Student: This site on a bacterial cold shock domain-containing protein mixes exposed aromatic rings with charged side chains, many of them arginines. How does an antibody Fv cover greasy surface while accommodating those charges?

The target sequence is: MQGTIQSIRAERGFGFIRDSEGGDVFFHRSALANPDTFNTLEVGMVVEFEPESGPKGARAAKITVIP

The starting heavy-chain and light-chain variable domains are: VH: QVQLPESGPRLVKPSETLSLTCSVSGESISNVDSSWTWIRQHPGKGLEWIGNILSNGKTFYSPSLKTRLTISIDTSKNQFYLRLNSATAADTAVYYCARVSAEFDPETDHIITSNVWGQGTTVTVSS VL: DIVMTQSPLSLPVTPGEPASISCRSSQSLQFGYVFTLLDWYLQKPGQSPQLLIYLVSNRASGVPDRFSGSGSGTYFTLKISRVEAEDVGVYYCMQDKELPLTFGQGTKVEIK

The two are predicted to dock like this:
């Protein structure tokens, strides 16, 4: 599934993706294939991810940045 | 146990550069889950965030200090630094370094936050 | 910048009684659907600040259960169900929803 980085809180290690259906999807830095890539993320970047259900709502897994 | 002693000159003359070192022990400064932060406290007043740096060198600066401010990191020495150019009396404060860490629990979607602060070092800007 | 306003600024207390501190932000601190980015710190006399409550209501490691946080949007409360002498110091709320990170003015809690 594709989405766009909507918001990031780098100091807390998380953010939100806006998916292609307009929904908000939570992610933590541990969902990136390379966790070091988290510190390079910016709002507006396009990502590919696996959607999953977490206990607090929609969550992203296996996130990769689409150049 | 993580410790973050601050060090540097306690007296700085006006117009000179305020320079501080935070020496990190008990954790690698390269930890991607941690953010390395400078905060100050003016005499008799509250706390002011100065800025922070990530292990990859990415920095975030307070807009009010941005034009005079440099924060840098040396992973080989396990240290990070504060440099504030063109010091004035308004820069007189206790300076703290801090580590902010967040852990994620995928079972609960909980973020567990922990912070460790240094003991603080007083810097006076005076003639 | 998000302005954080605390009330009261000075809070004299009697040991064993409850205490309450409020914090108001100039904007909502809600971040997405999951988090509200409001923390509480305590600075005891002669010490560095320490994290007390994170994300509105979560006690930091080692913080006694007499401390609780609540609130949403722009209004937040820290409560001490039964004040002890070791609870004296200055309490700060802090937001990190957006940069710059900003603190409330502080509430000085002292034994009367």
């Amino acid at each position: 599934m594709q989405g766009t980085i909507q918001s990031i809180r780098a100091e807390r290690g998380f953010g939100f993706i806006r998916d292609s259906e307009g929904g908000d999807v939570f992610f933590h830095r541990s969902a990136l294939a390379n966790p070091d890539t988290f510190n390079t993320l910016e709002v507006g970047m396009v990502v590919e991810f696996e959607p999953e259900s977490g206990p607090k709502g929609a969550r992203a897994a296996k996130i990769t940045v689409i150049p | 146990q993580v410790q973050l002693p601050e060090s540097g000159p306690r007296l700085v003359k006006p117009s000179e550069t305020l320079s501080l070192t935070c020496s990190v022990s008990g954790e690698s400064i390269s930890n991607v889950d941690s953010s390395w932060t400078w905060i100050r406290q003016h005499p008799g007043k509250g706390l002011e965030w100065i800025g922070n740096i990530l292990s990859n060198g990415k920095t975030f600066y307070s807009p009010s200090l941005k034009t005079r401010l440099t924060i840098s990191i040396d992973t080989s020495k396990n240290q990070f630094y504060l440099r504030l150019n063109s010091a004035t009396a308004a820069d007189t404060a206790v300076y703290y370094c801090a580590r902010v860490s967040a852990e994620f629990d995928p079972e609960t979607d909980h973020i567990i936050t922990s912070n460790v602060w240094g003991q603080g070092t007083t810097v006076t800007v005076s003639s | 910048d998000i302005v954080m306003t605390q009330s009261p600024l000075s809070l004299p207390v009697t040991p064993g009684e409850p205490a309450s501190i409020s914090c108001r932000s100039s904007q909502s601190l809600q971040f997405g659907y999951v988090f509200t980015l409001l923390d509480w710190y305590l600075q005891k006399p002669g010490q560095s600040p320490q994290l007390l409550i994170y994300l509105v209501s979560n006690r930091a490691s080692g913080v006694p259960d007499r401390f609780s946080g609540s609130g949403s949007g722009t209004y937040f409360t820290l409560k001490i169900s039964r004040v002890e002498a070791e609870d004296v110091g200055v309490y700060y709320c802090m937001q990190d929803k957006e940069l710059p990170l900003t603190f409330g003015q502080g509430t000085k809690v002292e034994i009367k």

Tutor: Each design tests that against the template, the best design so far. All structures and binding effects here come from computation, not measurement. Numbering runs sequentially along each chain rather than following an antibody scheme.

Student: Is heavy-chain V32W with light-chain L37E predicted to bind more tightly than the template?

Tutor: No, predicted binding is weaker. In the template, V32 in CDR-H1 meets target R29 and D36, while L37 in CDR-L1 lies against target R9 and R12. The variant has no reliable pose, so its contacts cannot explain the loss.

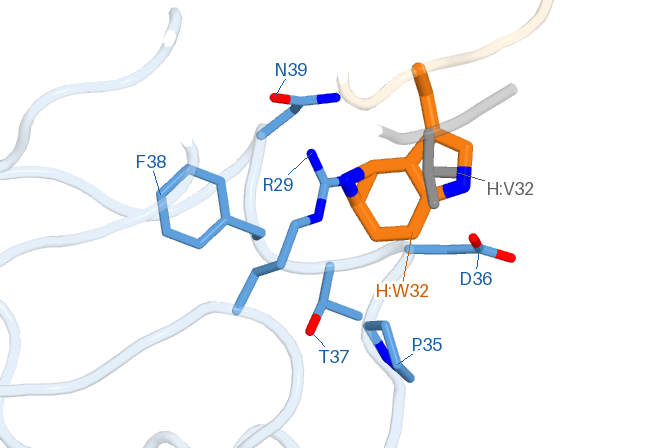
Heavy-chain V32W near target R29, D36 and N39, with the old side chain gray, the new one orange and target residues blue. In every panel, a dashed line is a polar contact in that particular model; the description keeps to bonds found in a majority of the models.

Student: Are light-chain Y33L and K97R a predicted improvement?

Tutor: No, roughly equal. Y33 in CDR-L1 covers target F16, D24 and G57 and hydrogen-bonds to the A58 backbone; leucine only grazes F16 and D24. In CDR-L3, lysine and arginine alike just brush target R9. The contacts don't explain why losing the tyrosine is tolerated.

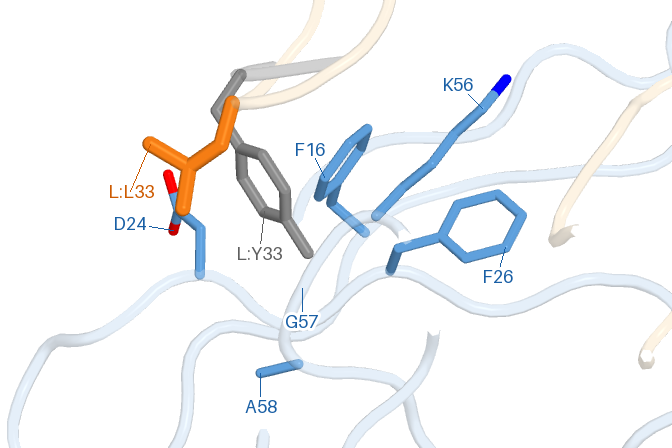
Light-chain Y33L with target F16, D24, G57 and A58.

Student: Would heavy-chain D33E leave predicted binding unaffected?

Tutor: Yes, essentially. The CDR-H1 aspartate forms a salt bridge with target R29, which the longer glutamate hardly touches. That bridge may contribute little, as often happens when water competes for charges.

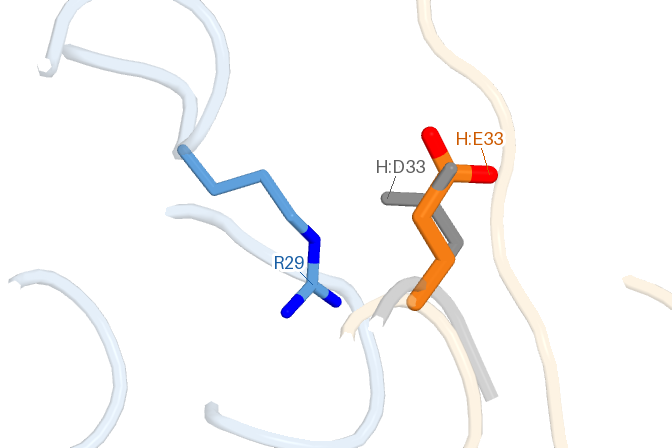
Heavy-chain D33E beside target R29.

Student: Heavy-chain S35K and T108V: tighter, looser or the same?

Tutor: Looser, by prediction. Position 35 in CDR-H1 touches target E11 either way, and lysine gains no salt bridge. Position 108 in CDR-H3 still only skims target P55 and K56. No lost contact accounts for the drop.

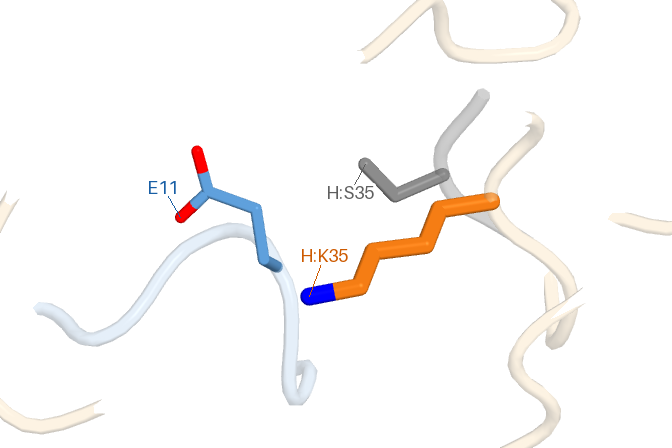
Heavy-chain S35K beside target E11.

Student: Should heavy-chain A102N with light-chain V34F count as a gain of binding?

Tutor: Yes, it gains predicted binding and becomes the template. N102 in CDR-H3 rests against target R12, as alanine does. In CDR-L1, valine reaches only target F16, whereas phenylalanine also reaches F26 and K56. Broader coverage of the aromatic patch plausibly helps, though the mutations aren't tested separately.

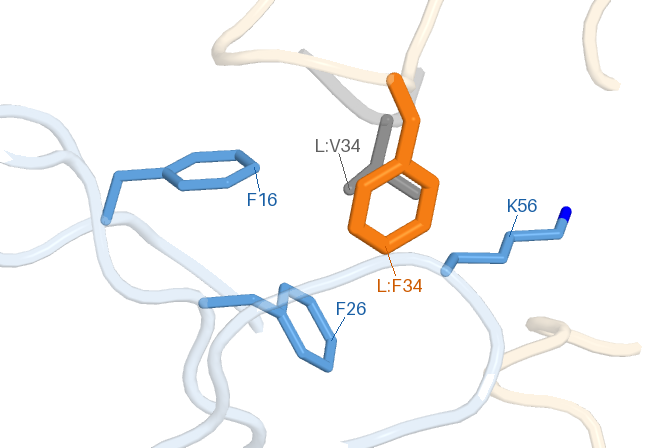
Light-chain V34F with target F16, F26 and K56.

Student: Does light-chain L37R bind more tightly than this template?

Tutor: No, modelled binding is weaker. Leucine sits against target R9 and F14. Arginine keeps F14 but brings positive charge close to R9 and R12, so repulsion is a likely cause.

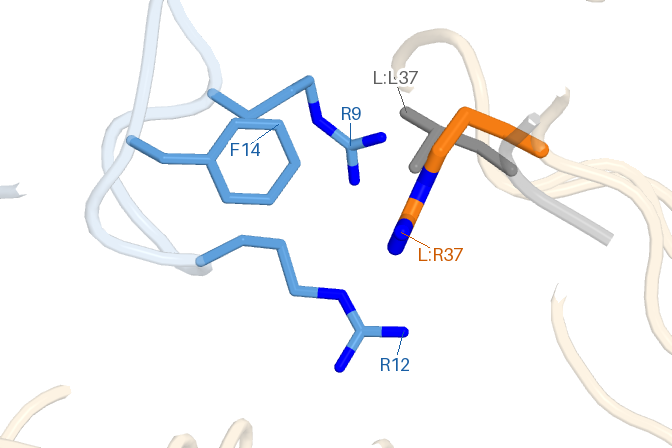
Light-chain L37R with target R9, R12 and F14.

Student: Is light-chain K97W expected to be an improvement?

Tutor: No, a step backward. Lysine scarcely meets target R9; with tryptophan, the position makes a backbone hydrogen bond to it. However, light-chain F35 loses target F16, so the bulky ring may disturb neighbouring packing.

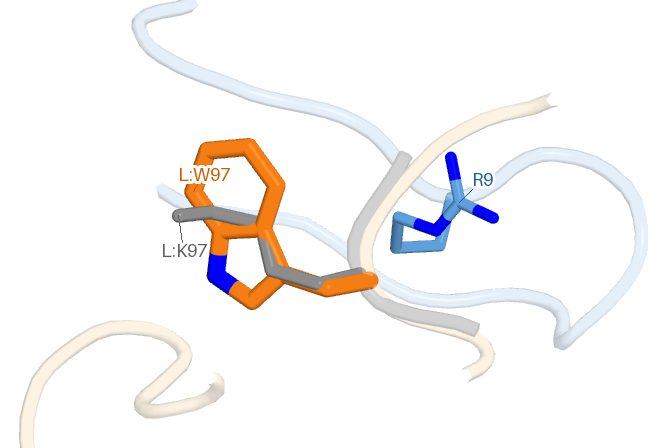
Light-chain K97W beside target R9.

Student: Would heavy-chain L54S and D109N leave binding unaffected?

Tutor: No, predicted binding drops. In CDR-H2, serine gives up leucine's contact with target E11 and just brushes N39. D109 in CDR-H3 lies along the target's G54–K56 turn, bonding to the K56 backbone and forming a salt bridge with R59. Neutral asparagine keeps only P55 and a hydrogen bond to R59. Either mutation could be responsible.

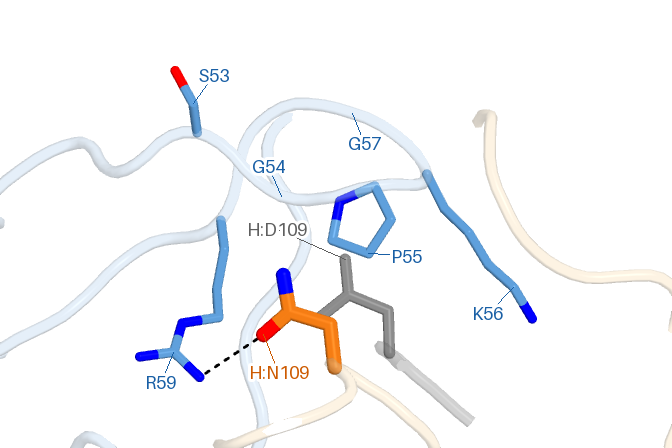
Heavy-chain D109N with target G54, P55, K56 and R59.

Student: What is the verdict on heavy-chain F104D?

Tutor: The same predicted binding. The CDR-H3 phenylalanine contacts target F26 and H28. Aspartate keeps H28 and trades F26 for a salt bridge with R59. With polar contacts also shifting nearby, gains and losses may cancel.

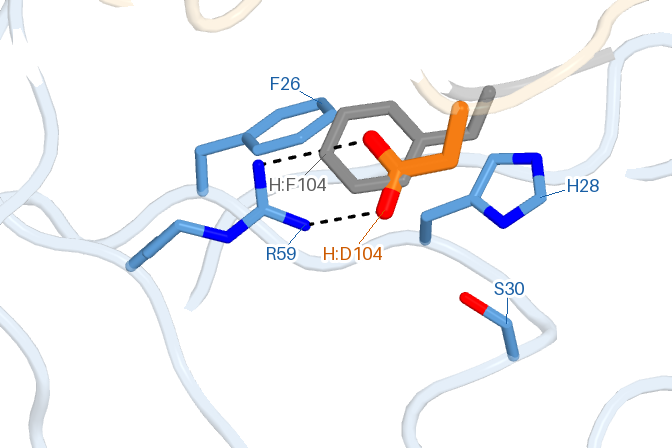
Heavy-chain F104D with target F26, H28 and R59.

Student: Is light-chain G32A a gain-of-binding variant?

Tutor: No, it loses predicted binding. Alanine meets target F16 more fully than glycine, but its CDR-L1 neighbours suffer: Y33 loses target G57, and F35 loses F16. The loop may need glycine's small size or backbone freedom.

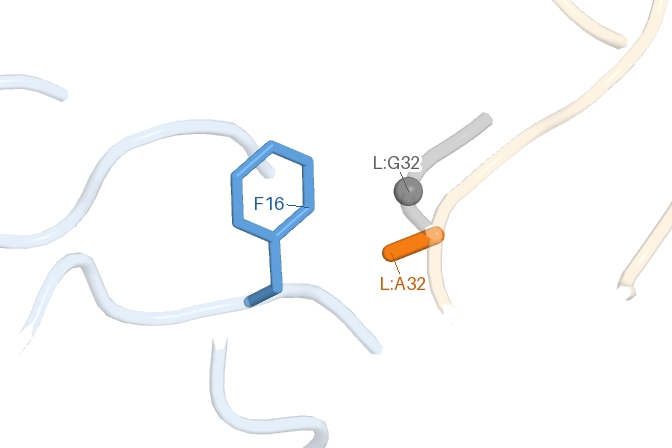
Light-chain G32A beside target F16.

Student: Does light-chain F35L bind more tightly than the template?

Tutor: Yes, it is predicted to, and it becomes the template. Both side chains touch target F14, F16 and F26, so the contacts offer little explanation. Perhaps the smaller leucine fits more comfortably among those rings.

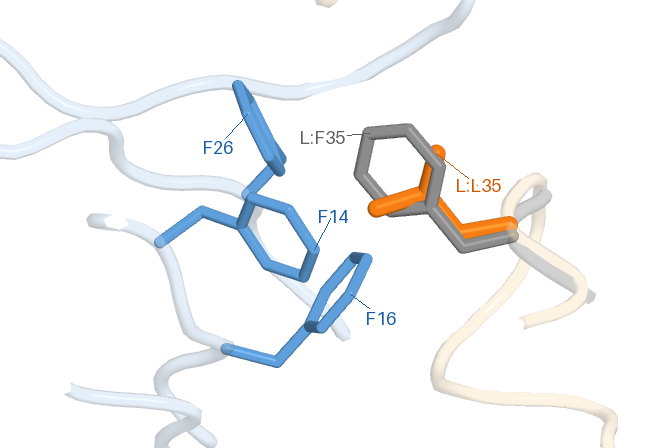
Light-chain F35L with target F14, F16 and F26.

Student: Are heavy-chain S101N and light-chain F31Y a predicted improvement?

Tutor: No, a step backward. Position 101 in CDR-H3 has no stable target contact either way. F31 in CDR-L1 nestles among target S7–R9 and F14–F16. Tyrosine adds a hydrogen bond to S7 but loses I8, and light-chain L35 loses target F16. The hydroxyl may shift the ring, though S101N could act indirectly.

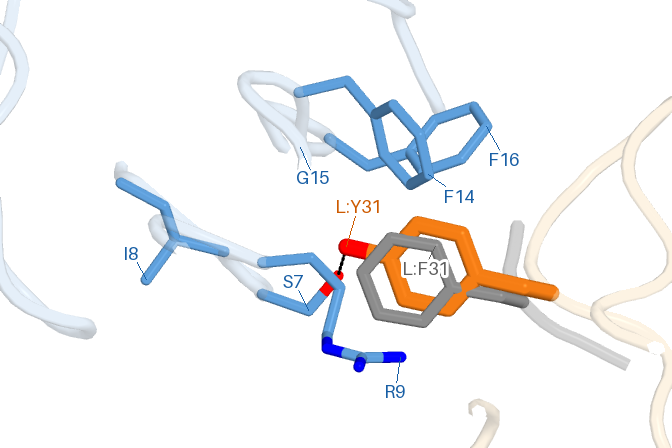
Light-chain F31Y with target S7, I8, R9, F14 and F16.

Student: Would heavy-chain S35T and light-chain F31D leave binding unaffected?

Tutor: No, predicted binding drops sharply. S35 normally touches target E11, and F31 occupies that broad site between the target's strands. No trustworthy pose emerges, so blaming the swap of a ring for a charge is only a reasonable guess.

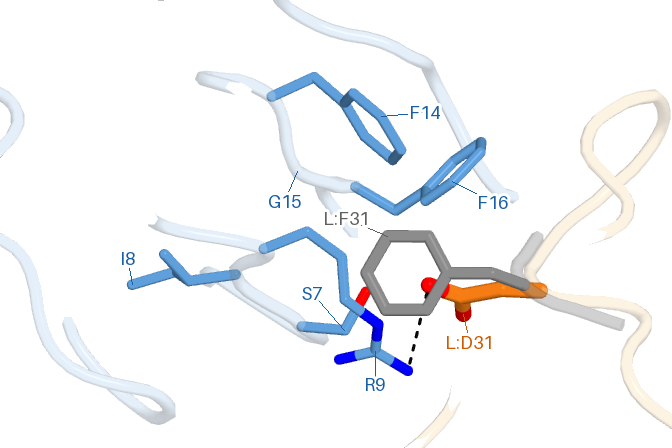
Light-chain F31D with target S7, I8, R9, F14 and F16.

Student: Heavy-chain V32Y and light-chain L55E: tighter, looser or the same?

Tutor: Much looser, by prediction. Tyrosine keeps the backbone bond to target R29 but trades packing against R29 and P35 for D36. In CDR-L2, leucine skims target R12, whereas glutamate forms a salt bridge with K56. Meanwhile light-chain F31 loses target I8, and Y33 loses F26 and K56. The new bridge may come at the expense of aromatic packing.

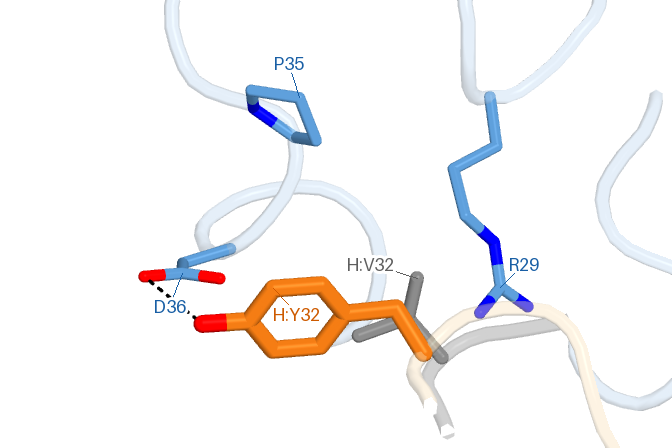
Heavy-chain V32Y with target R29, P35 and D36.

Student: Should light-chain Y33K with L37M count as a gain?

Tutor: No, it loses a great deal of predicted binding. In this template, Y33 spans target F16, D24, F26, K56 and G57 and bonds to the A58 backbone. Lysine manages only a hydrogen bond to the D24 backbone. Methionine keeps target F14 and exchanges R9 for R12. The missing ring is the likelier cause, though it isn't isolated.

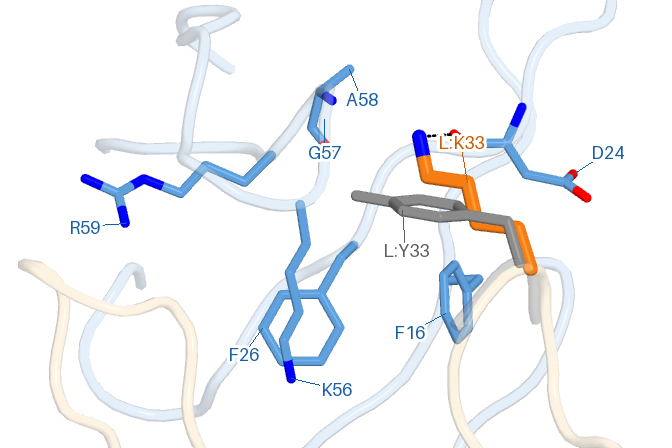
Light-chain Y33K with target F16, D24, F26, K56 and A58.

Student: Does heavy-chain K58R with light-chain L101Y bind more tightly?

Tutor: Yes, modelled binding is tighter, and both mutations enter the template. In CDR-H2, arginine gives up lysine's hydrogen bond to the target N39 backbone and only grazes A10, N39 and L41. In CDR-L3, leucine hardly reaches target R9, but tyrosine hydrogen-bonds to R9 and E11 and rests against E11. Its hydroxyl can both donate and accept, suiting those opposite charges, although the gain belongs to the pair.

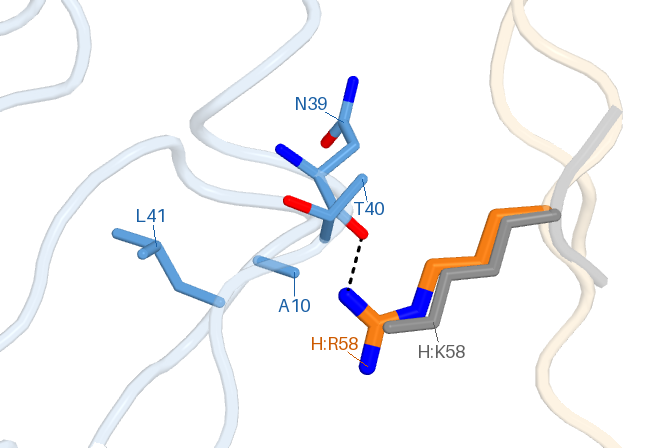
Heavy-chain K58R with target A10, N39 and L41.

Student: Are heavy-chain F60G and light-chain Y33L a predicted improvement?

Tutor: No, a large step backward. Glycine removes the CDR-H2 ring's contact with target E11. Leucine keeps target F16 and D24 but loses V25, F26, K56, G57 and the tyrosine's hydrogen bonds. Since Y33L is tolerated in the earlier pairing, either F60G does the damage, or Y33 matters more with its now wider contacts, or both.

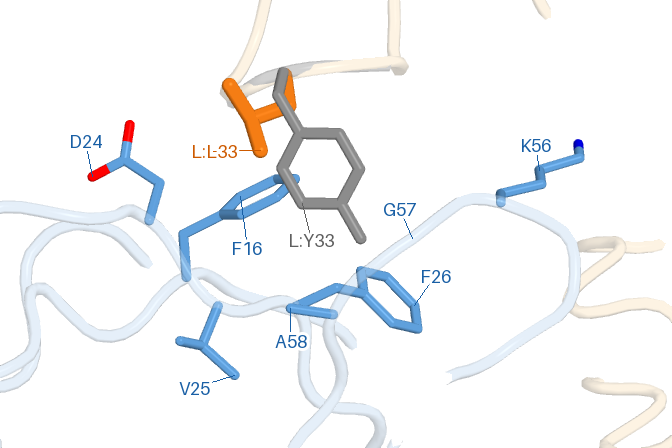
Light-chain Y33L with target F16, D24, V25, F26, K56 and A58.

Student: Would light-chain D39R leave predicted binding unaffected?

Tutor: Yes, essentially. A salt bridge from CDR-L1 to target R12 gives way to neighbouring positive charges, while heavy-chain I111 gains target F26. The contacts don't clearly explain this tolerance, and the template keeps D39.

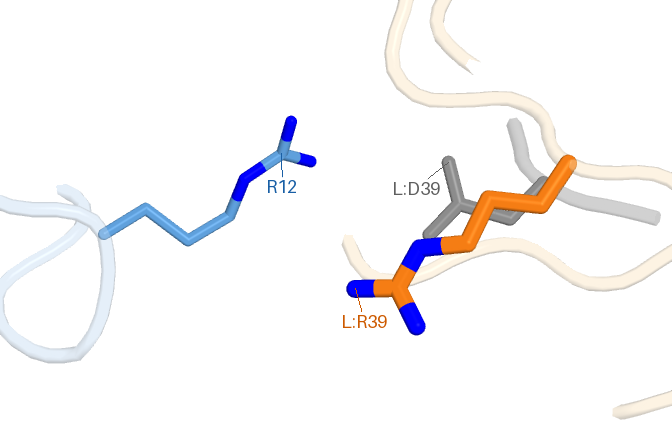
Light-chain D39R beside target R12.

Student: Which design is best overall?

Tutor: The one carrying heavy-chain K58R and A102N with light-chain V34F, F35L and L101Y. Its predicted binding is far better than the starting design's, and its modelled interface is confident.

Its sequences are: VH: QVQLPESGPRLVKPSETLSLTCSVSGESISNVDSSWTWIRQHPGKGLEWIGNILSNGRTFYSPSLKTRLTISIDTSKNQFYLRLNSATAADTAVYYCARVSNEFDPETDHIITSNVWGQGTTVTVSS VL: DIVMTQSPLSLPVTPGEPASISCRSSQSLQFGYFLTLLDWYLQKPGQSPQLLIYLVSNRASGVPDRFSGSGSGTYFTLKISRVEAEDVGVYYCMQDKELPYTFGQGTKVEIK

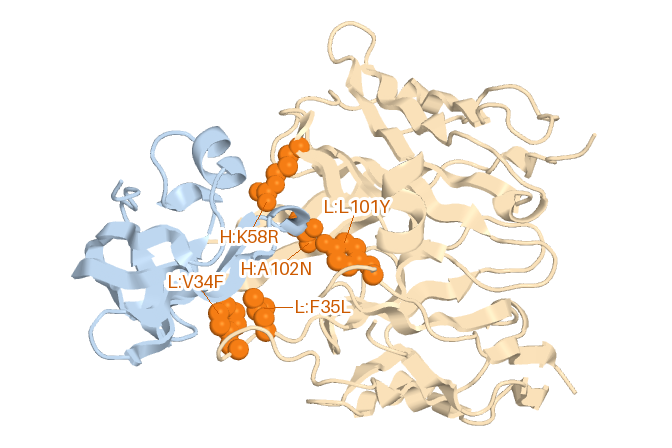
The final complex, with the target pale blue, the binder pale orange and side chains that differ from the start as orange spheres.

Student: So what does this target want from a binder?

Tutor: The predictions favor hydrophobic coverage of target F14, F16 and F26 by CDR-L1: phenylalanine at light-chain 31 and 34, tyrosine at 33 and leucine at 35 and 37, with glycine kept at 32. Of these, only G32, L35 and L37 have support from single mutations.

Around that patch, the favored design places light-chain Y101 and D96 against target R9, heavy-chain L54 and F60 against E11, and heavy-chain D109 against R59. Salt bridges need individual judgment, since those from heavy-chain D33 and light-chain D39 appear dispensable.

The predictions argue against arginine at light-chain 37 and tryptophan at 97 and, less certainly, against charges at light-chain 31 or 33 and large rings at heavy-chain 32. Above all, they suggest avoiding new polar bonds that come at the cost of packing on the aromatic patch.